# Shaping a nanobody against CorA

A bulky tryptophan sits on a helix at the binding site of our target, the magnesium and cobalt transport protein CorA from Myroides marinus. All structures and binding outcomes here are computed rather than measured, and they may be mistaken.

The target sequence, possibly a single domain: MAQNEKDRLYWLIEQYLSNKVDAWKFCNEFFTLYNINLDLNKLSVFELSVFDKLDDIVSRYTNVKEDLIKYPNAYYDDKTLKQIVLETKLILEKENSK

The starting nanobody: QVQLVESGGGLVQAGGSLRLSCAASGFTGSIYPVHWYRQAPGKEREWVAAINSIRGSTHYADSVKGRFTISRDNAKNTVYLQMNSLKPEDTAVYYCNVNVFSPYTENYYYWGQGTQVTVSS

The two are predicted to dock like this:
Amino acid sequence: MAQNEKDRLYWLIEQYLSNKVDAWKFCNEFFTLYNINLDLNKLSVFELSVFDKLDDIVSRYTNVKEDLIKYPNAYYDDKTLKQIVLETKLILEKENSK
Amino acid sequence: QVQLVESGGGLVQAGGSLRLSCAASGFTGSIYPVHWYRQAPGKEREWVAAINSIRGSTHYADSVKGRFTISRDNAKNTVYLQMNSLKPEDTAVYYCNVNVFSPYTENYYYWGQGTQVTVSS
């Protein structure tokens, strides 16, 4: 069981929401964990559905203002990322407390 | 060194189909996310489609929805753009792009050299 890798996803959410890592670093580390390192078979179906939605935002995050203006359907900004990560935390907390 | 090479472009009649490939080399793992862009002569580069993860979440510009399909072959480290029902306005050089997080605090982009698609009436 890759429990340390899974725990690191939850830890990273907390680091971002407490402003200990910025949006770029959050996305870089989340992408590496979720898409490269973590064995996704260790996640529940619920966790997969929630993290897949977050991954969609992370994968298309950019801090390049020109790209946000030119390609508004391709990329997401810092504000959208923060909103989605907060929603992800709240959804996960609600499910895990059941 | 990381390289992206597009292929599969060509001349096709309106209503026809082409499949573009974006082959990555020099990576030690799978490439994601991958975007397709296109640029017609005298126009700005336009985003076309993206595939963002190993689970295959896909997104499309409104102008190509229902006609284009992005897909991947992880074993070959290759992303495809299947283009059906082609129109003269799809004529462009098509580029694939991989956004990679760099050791510097900005996104880093790998771009291919592009492949020409020409759709005749």

Numbering runs sequentially along each chain, without an antibody scheme. At the start, the binder's F101 lies against that tryptophan, the target's W24, while binder Y32 and P33 meet the target's F31. Every swap is made in the binder, on the best design so far, called the incumbent.

## 1. H35->I/S102->L

One would expect this variant to bind more weakly than the incumbent. H35 in CDR1 rests against the target's R60, and S102 in CDR3 grazes the target's W24. Both swaps trade polar groups for hydrocarbon, but the variant has no reliable pose to show which matters.

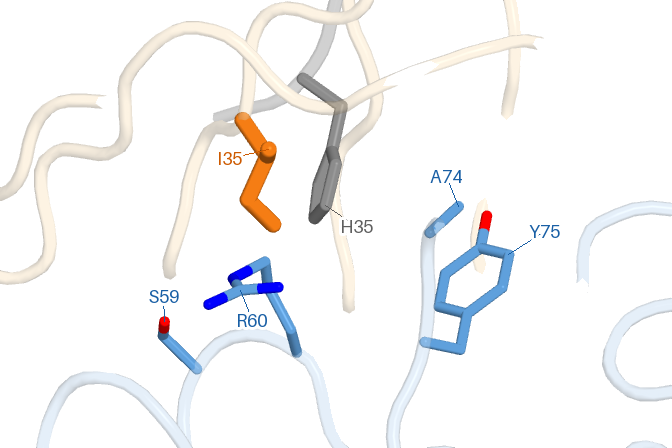
H35->I near the target's S59, R60, A74 and Y75, with the old side chain gray, the new one orange and target residues blue. Here and below, any dashes link polar atoms that lie close in one sampled model; the text follows the consensus of the predictions, so the two can differ.

## 2. R55->D/E106->F

Against the incumbent, the predicted advantage goes to the incumbent. R55 in CDR2 touches the target's L40 and forms a salt bridge with its D52, while E106 in CDR3 only brushes its W24. The new pose is uncertain, but putting an acid opposite an acid is a plausible cost.

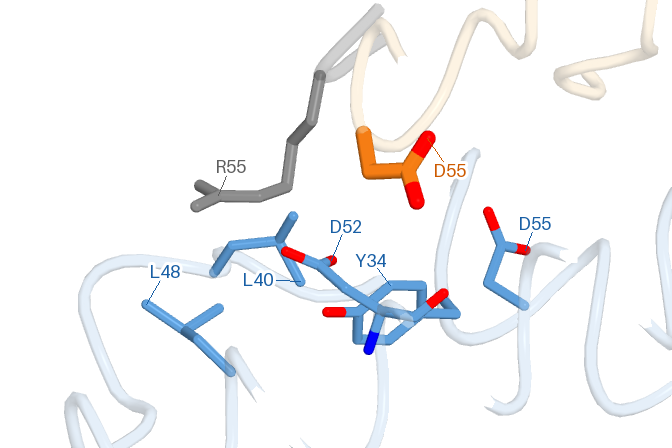
R55->D, overlaid on the earlier pose, near the target's L40, D52 and D55.

## 3. Y32->F/R55->V

This pair gives a worse predicted binder. Y32, which lies against the target's F31, loses its hydroxyl. Valine at 55 has neither the charge for the target's D52 nor arginine's reach. With no dependable pose, either swap could be responsible.

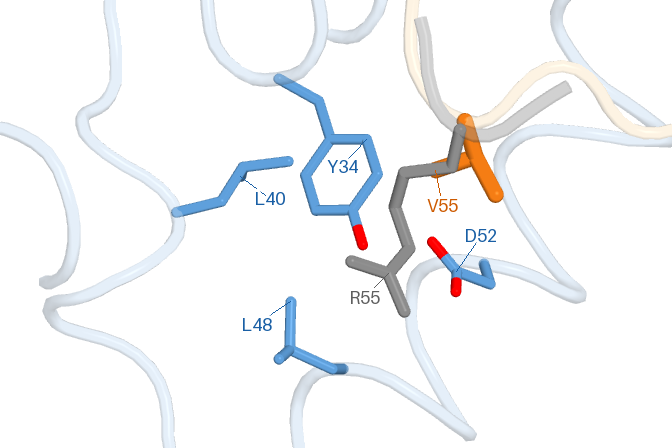
R55->V, overlaid on the earlier pose, near the target's L40, L48 and D52.

## 4. Y32->L/R55->K/N107->S

The modelled effect on binding is a reduction. Lysine keeps the positive charge facing the target's D52, but leucine removes the ring beside its F31, and serine shortens a CDR3 residue that skims its W24. The pose is unresolved, so we cannot tell whether lysine alone would be tolerated.

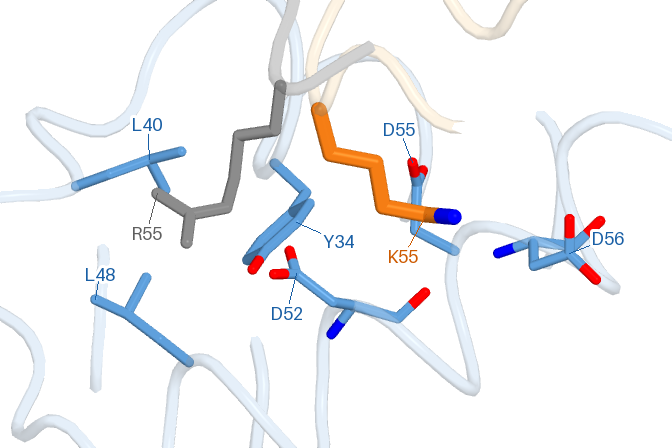
R55->K, overlaid on the earlier pose, near the target's D52, D55 and D56.

## 5. Y109->I

One would expect this variant to bind more tightly than the incumbent. Tyrosine at this CDR3 position makes only glancing contact with the target's T62, D67 and Y75, whereas isoleucine nestles against them. Binder N99 also gains a hydrogen bond to the backbone of the target's Y61. The compact, branched side chain probably lets the loop sit closer, and this design becomes the incumbent.

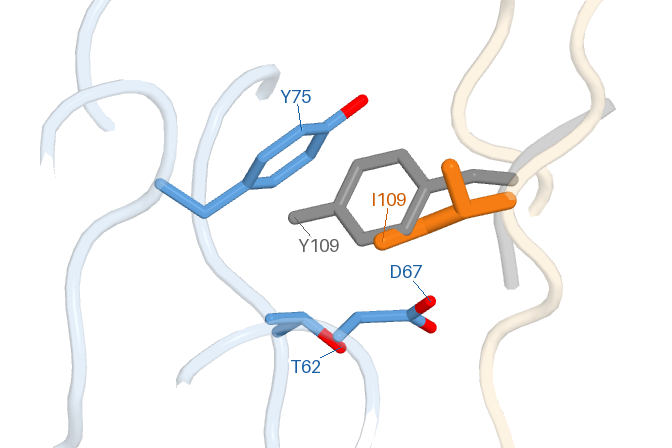
Y109->I beside the target's T62, D67 and Y75, with the old binder overlaid on the new pose.

## 6. I31->M/P33->L/R55->M

The computed advantage lies heavily with the incumbent. In CDR1, I31 and P33 both contact the target's F31, and P33 also meets its S59. No trustworthy pose emerges, though losing proline's rigidity and the salt bridge from R55 to the target's D52 could both hurt.

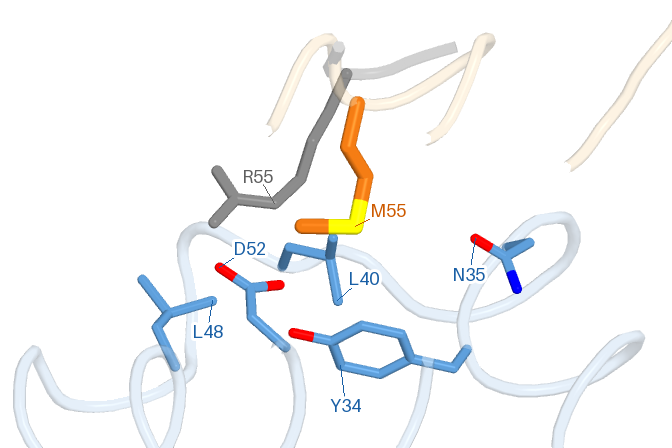
R55->M, overlaid on the earlier pose, near the target's L40, L48 and D52.

## 7. E106->I

This swap brings essentially no change in predicted binding. Glutamate and isoleucine alike only graze the target's W24, so the position seems to contribute little in this pose. The incumbent keeps E106.

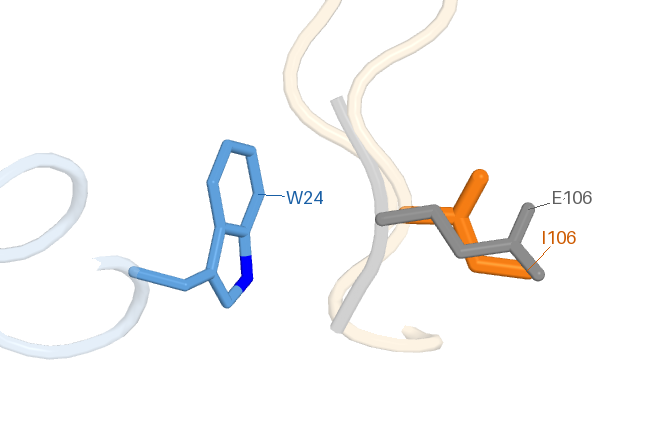
E106->I near the target's W24.

## 8. Y32->F/N107->D

The predicted effect is a large reduction in binding. Y32 again loses its hydroxyl beside the target's F31. N107, which now hydrogen-bonds to the backbone of the target's Y61, becomes an acid that cannot donate such a bond. The variant cannot be placed reliably, so the cause stays open.

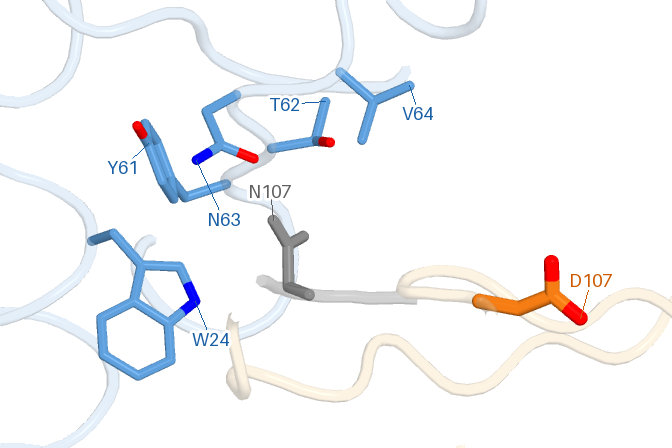
N107->D, overlaid on the earlier pose, near the target's W24, Y61 and T62.

## 9. N99->I/S102->A/N107->T

We would expect weaker binding than the incumbent's. N99 in CDR3 hydrogen-bonds to the target's backbone at S59 and Y61, which an isoleucine side chain cannot do. N107 also bonds to that Y61, while S102 just brushes the target's W24 and N28. Lost backbone bonds are a reasonable guess, but no firm pose confirms it.

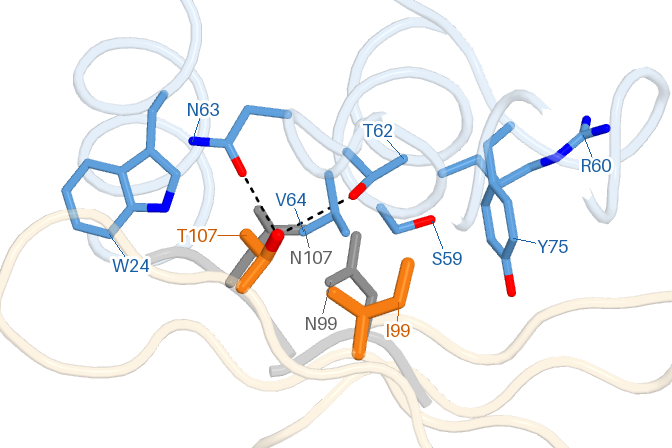
N99->I and N107->T near the target's W24, S59, T62 and Y75.

## 10. N107->D/I109->F

The modelled comparison favors the incumbent. Aspartate replaces the amide that bonds to the target's Y61, and phenylalanine returns a ring to the spot against its T62, D67 and Y75. The pose is uncertain, although a poorly fitting ring would agree with design 5.

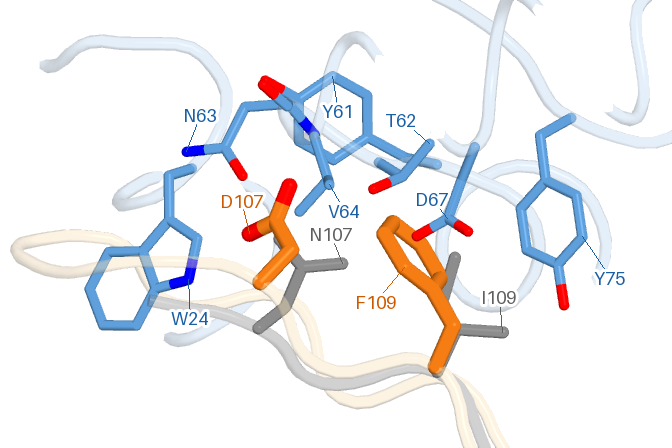
N107->D and I109->F, overlaid on the earlier pose, near the target's Y61, T62, D67 and Y75.

## 11. I54->V/N99->K/N107->D

This trio gives a better predicted binder. In CDR2, V54 settles against the target's N35 and L40, where isoleucine had no steady contact. K99 hydrogen-bonds to the target's backbone at V58 and Y61 and lies along its S59, Y61 and Y75. Lysine suits such a spot in principle, with an amine for backbone carbonyls and a hydrocarbon stem for packing.

D107 gives up the bond to the target's Y61 for one to its W24. Elsewhere, binder H59 bonds to the target's D56, and binder E106 reaches its V64. N107->D also appears in two losing designs, so its value may depend on its partners. No single swap can claim the gain, and all three enter the incumbent.

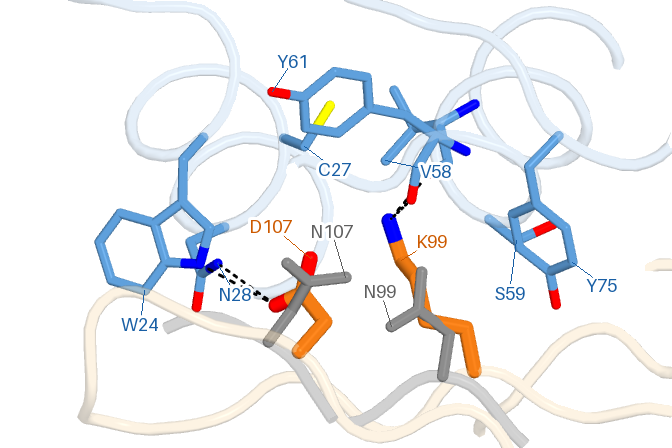
N99->K and N107->D near the target's W24, V58, S59, Y61 and Y75.

## 12. N97->F/D107->I

The computed effect is a steep drop in binding. N97 in CDR3 touches and hydrogen-bonds to the target's Y75, and D107 bonds to its W24. Neither hydrophobic replacement can supply those bonds, a likely explanation, though no reliable pose is available to check it.

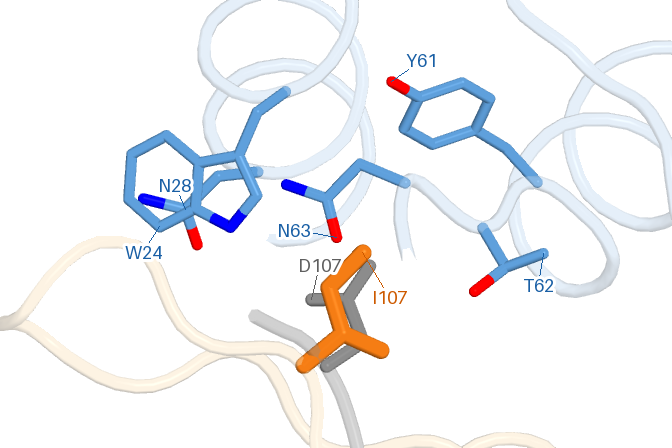
D107->I near the target's W24, N28 and Y61.

## 13. P33->L/K99->R

One would expect this variant to bind far more weakly than the incumbent. R99 keeps the bonds to the target's V58 and Y61 backbone and adds one at S59, but loses lysine's packing. L33 holds the target's S59 and reaches its F31, while binder Y32 loses that ring.

Binder H35 leaves the target's R60 and shifts its bond to the backbone of the target's S59, and binder R45 gains a bond to the target's Y71. The new hydrogen bonds apparently do not repay the disturbed packing.

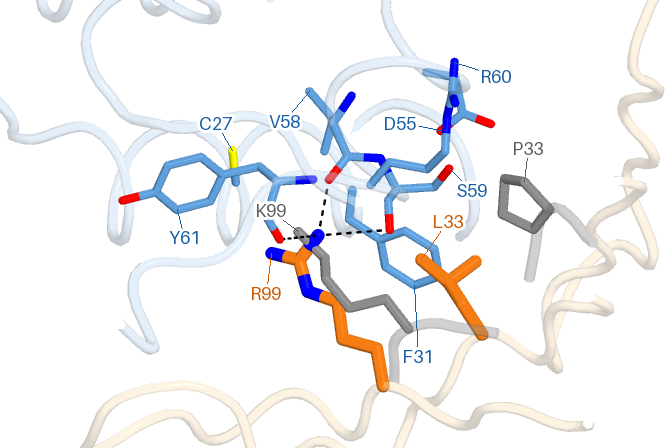
P33->L and K99->R near the target's F31, V58, S59 and Y61.

## 14. P33->T/K99->N

The predicted advantage goes to the incumbent by a wide margin. T33 still meets the target's S59, but N99 retains only the backbone bond to its Y61. CDR2 shifts too: N52 takes over from S53 in bonding to the target's N35, V54 moves from the target's L40 to its F31, and R55 loses its L48. Both a shorter side chain at 99 and a looser CDR1 may contribute.

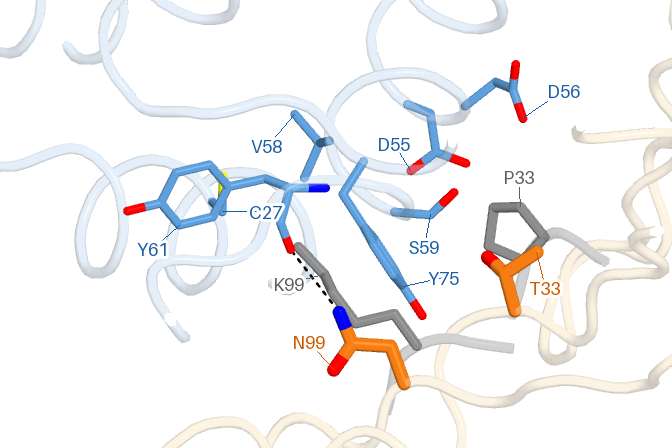
P33->T and K99->N near the target's V58, S59, Y61 and Y75.

## 15. G29->F/Y108->Q

This pair gives a far better predicted binder. Neither position, 29 in CDR1 or 108 in CDR3, touches the target steadily before or after. Elsewhere, binder N52 gains a bond to the target's D52, V54 reaches the target's Y34, and F101 reaches its S59. Binder H59 loses its bond to the target's D56, and K99 its packing against the target's Y61.

These contacts do not explain so large a gain, though the swaps may reshape the loops. Both are carried into the incumbent.

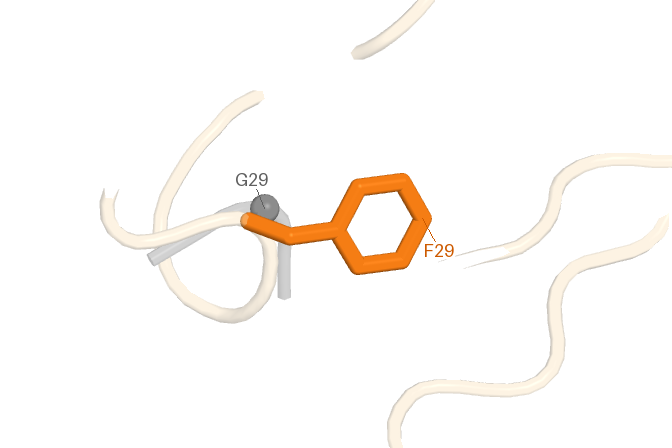
G29->F, with no target residue close enough to draw.

## 16. Y32->T/I109->H

The modelled effect is a large reduction in binding. Threonine removes the ring that meets the target's F31, and histidine puts a polar ring where isoleucine fits against the target's T62, D67 and Y75. Both could cost packing, but the pose is too uncertain to say.

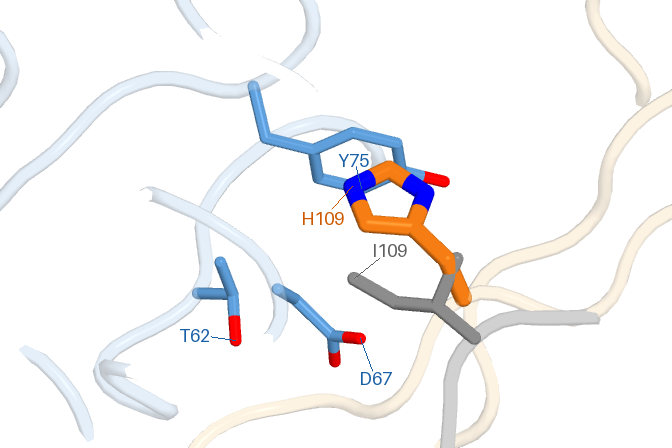
I109->H, overlaid on the earlier pose, near the target's T62, D67 and Y75.

## 17. N52->D/F101->Y

We would expect looser binding than the incumbent's. The binder's N52 hydrogen-bonds to the target's D52 and D55, and aspartate instead brings a negative charge close to both. Y101 keeps phenylalanine's contacts with the target's C27, N28, F31 and V58, trading packing at its S59 for a backbone hydrogen bond. Charge repulsion looks the likelier cause, although the swaps are not tested apart.

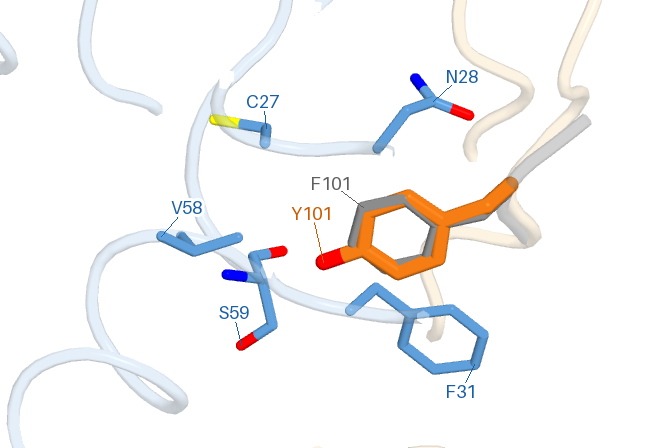
F101->Y among the target's C27, N28, F31, V58 and S59.

## 18. K99->T

The computed comparison strongly favors the incumbent. K99 bonds to the target's backbone at V58 and Y61 and lies against its S59 and Y75. The variant has no dependable pose, and threonine is probably too short to do both jobs. Because the swap comes alone, it is direct evidence that position 99 matters to the prediction.

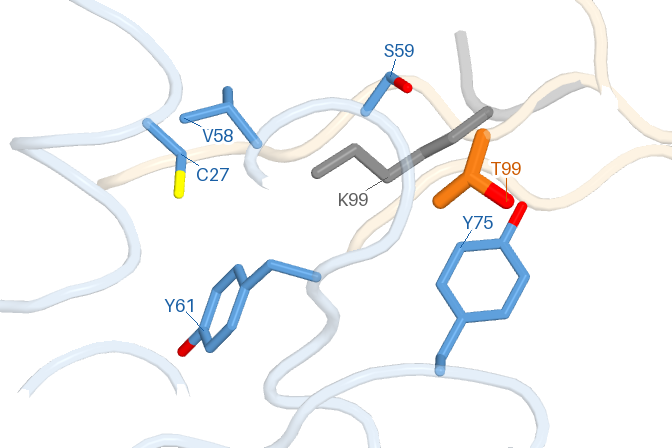
K99->T, overlaid on the earlier pose, near the target's V58, S59, Y61 and Y75.

## What this target wants

Design 15 is the overall best, carrying G29->F/I54->V/N99->K/N107->D/Y108->Q/Y109->I. Its interface is modelled with confidence, and it is predicted to bind far better than the start.

Its sequence: QVQLVESGGGLVQAGGSLRLSCAASGFTFSIYPVHWYRQAPGKEREWVAAINSVRGSTHYADSVKGRFTISRDNAKNTVYLQMNSLKPEDTAVYYCNVKVFSPYTEDQIYWGQGTQVTVSS

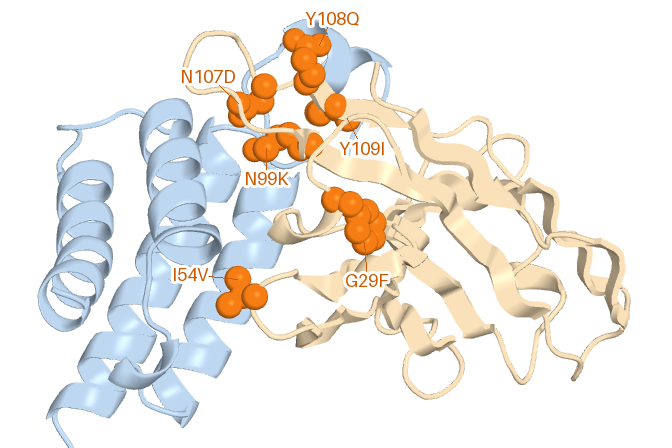
The final complex, with the target pale blue, the binder pale orange and side chains that differ from the start as orange spheres.

The predictions most clearly favor two CDR3 choices: lysine at 99, reaching the target's backbone at V58 and Y61, and a compact, branched hydrophobe at 109, against its T62, D67 and Y75.

The remaining preferences rest on contacts and combined swaps. Around the target's F31, the models favor keeping the binder's I31, Y32 and F101, with a rigid P33 beside the target's S59. Facing the target's acidic D52 and D55, they favor a neutral amide at binder position 52 and arginine at 55, with a small hydrophobe at 54 against the target's Y34, N35 and L40. Polar H35 and N97 bond to the target's S59 and Y75 respectively, and the framework's Y37, E44, R45 and W111 meet the target loop from Y71 to Y75. F29 and Q108 are favored as a pair despite making no steady contact.

The predictions argue against acids facing the target's aspartates, rings at 109, shortening K99, and hydrophobes in place of side chains that hydrogen-bond to the target.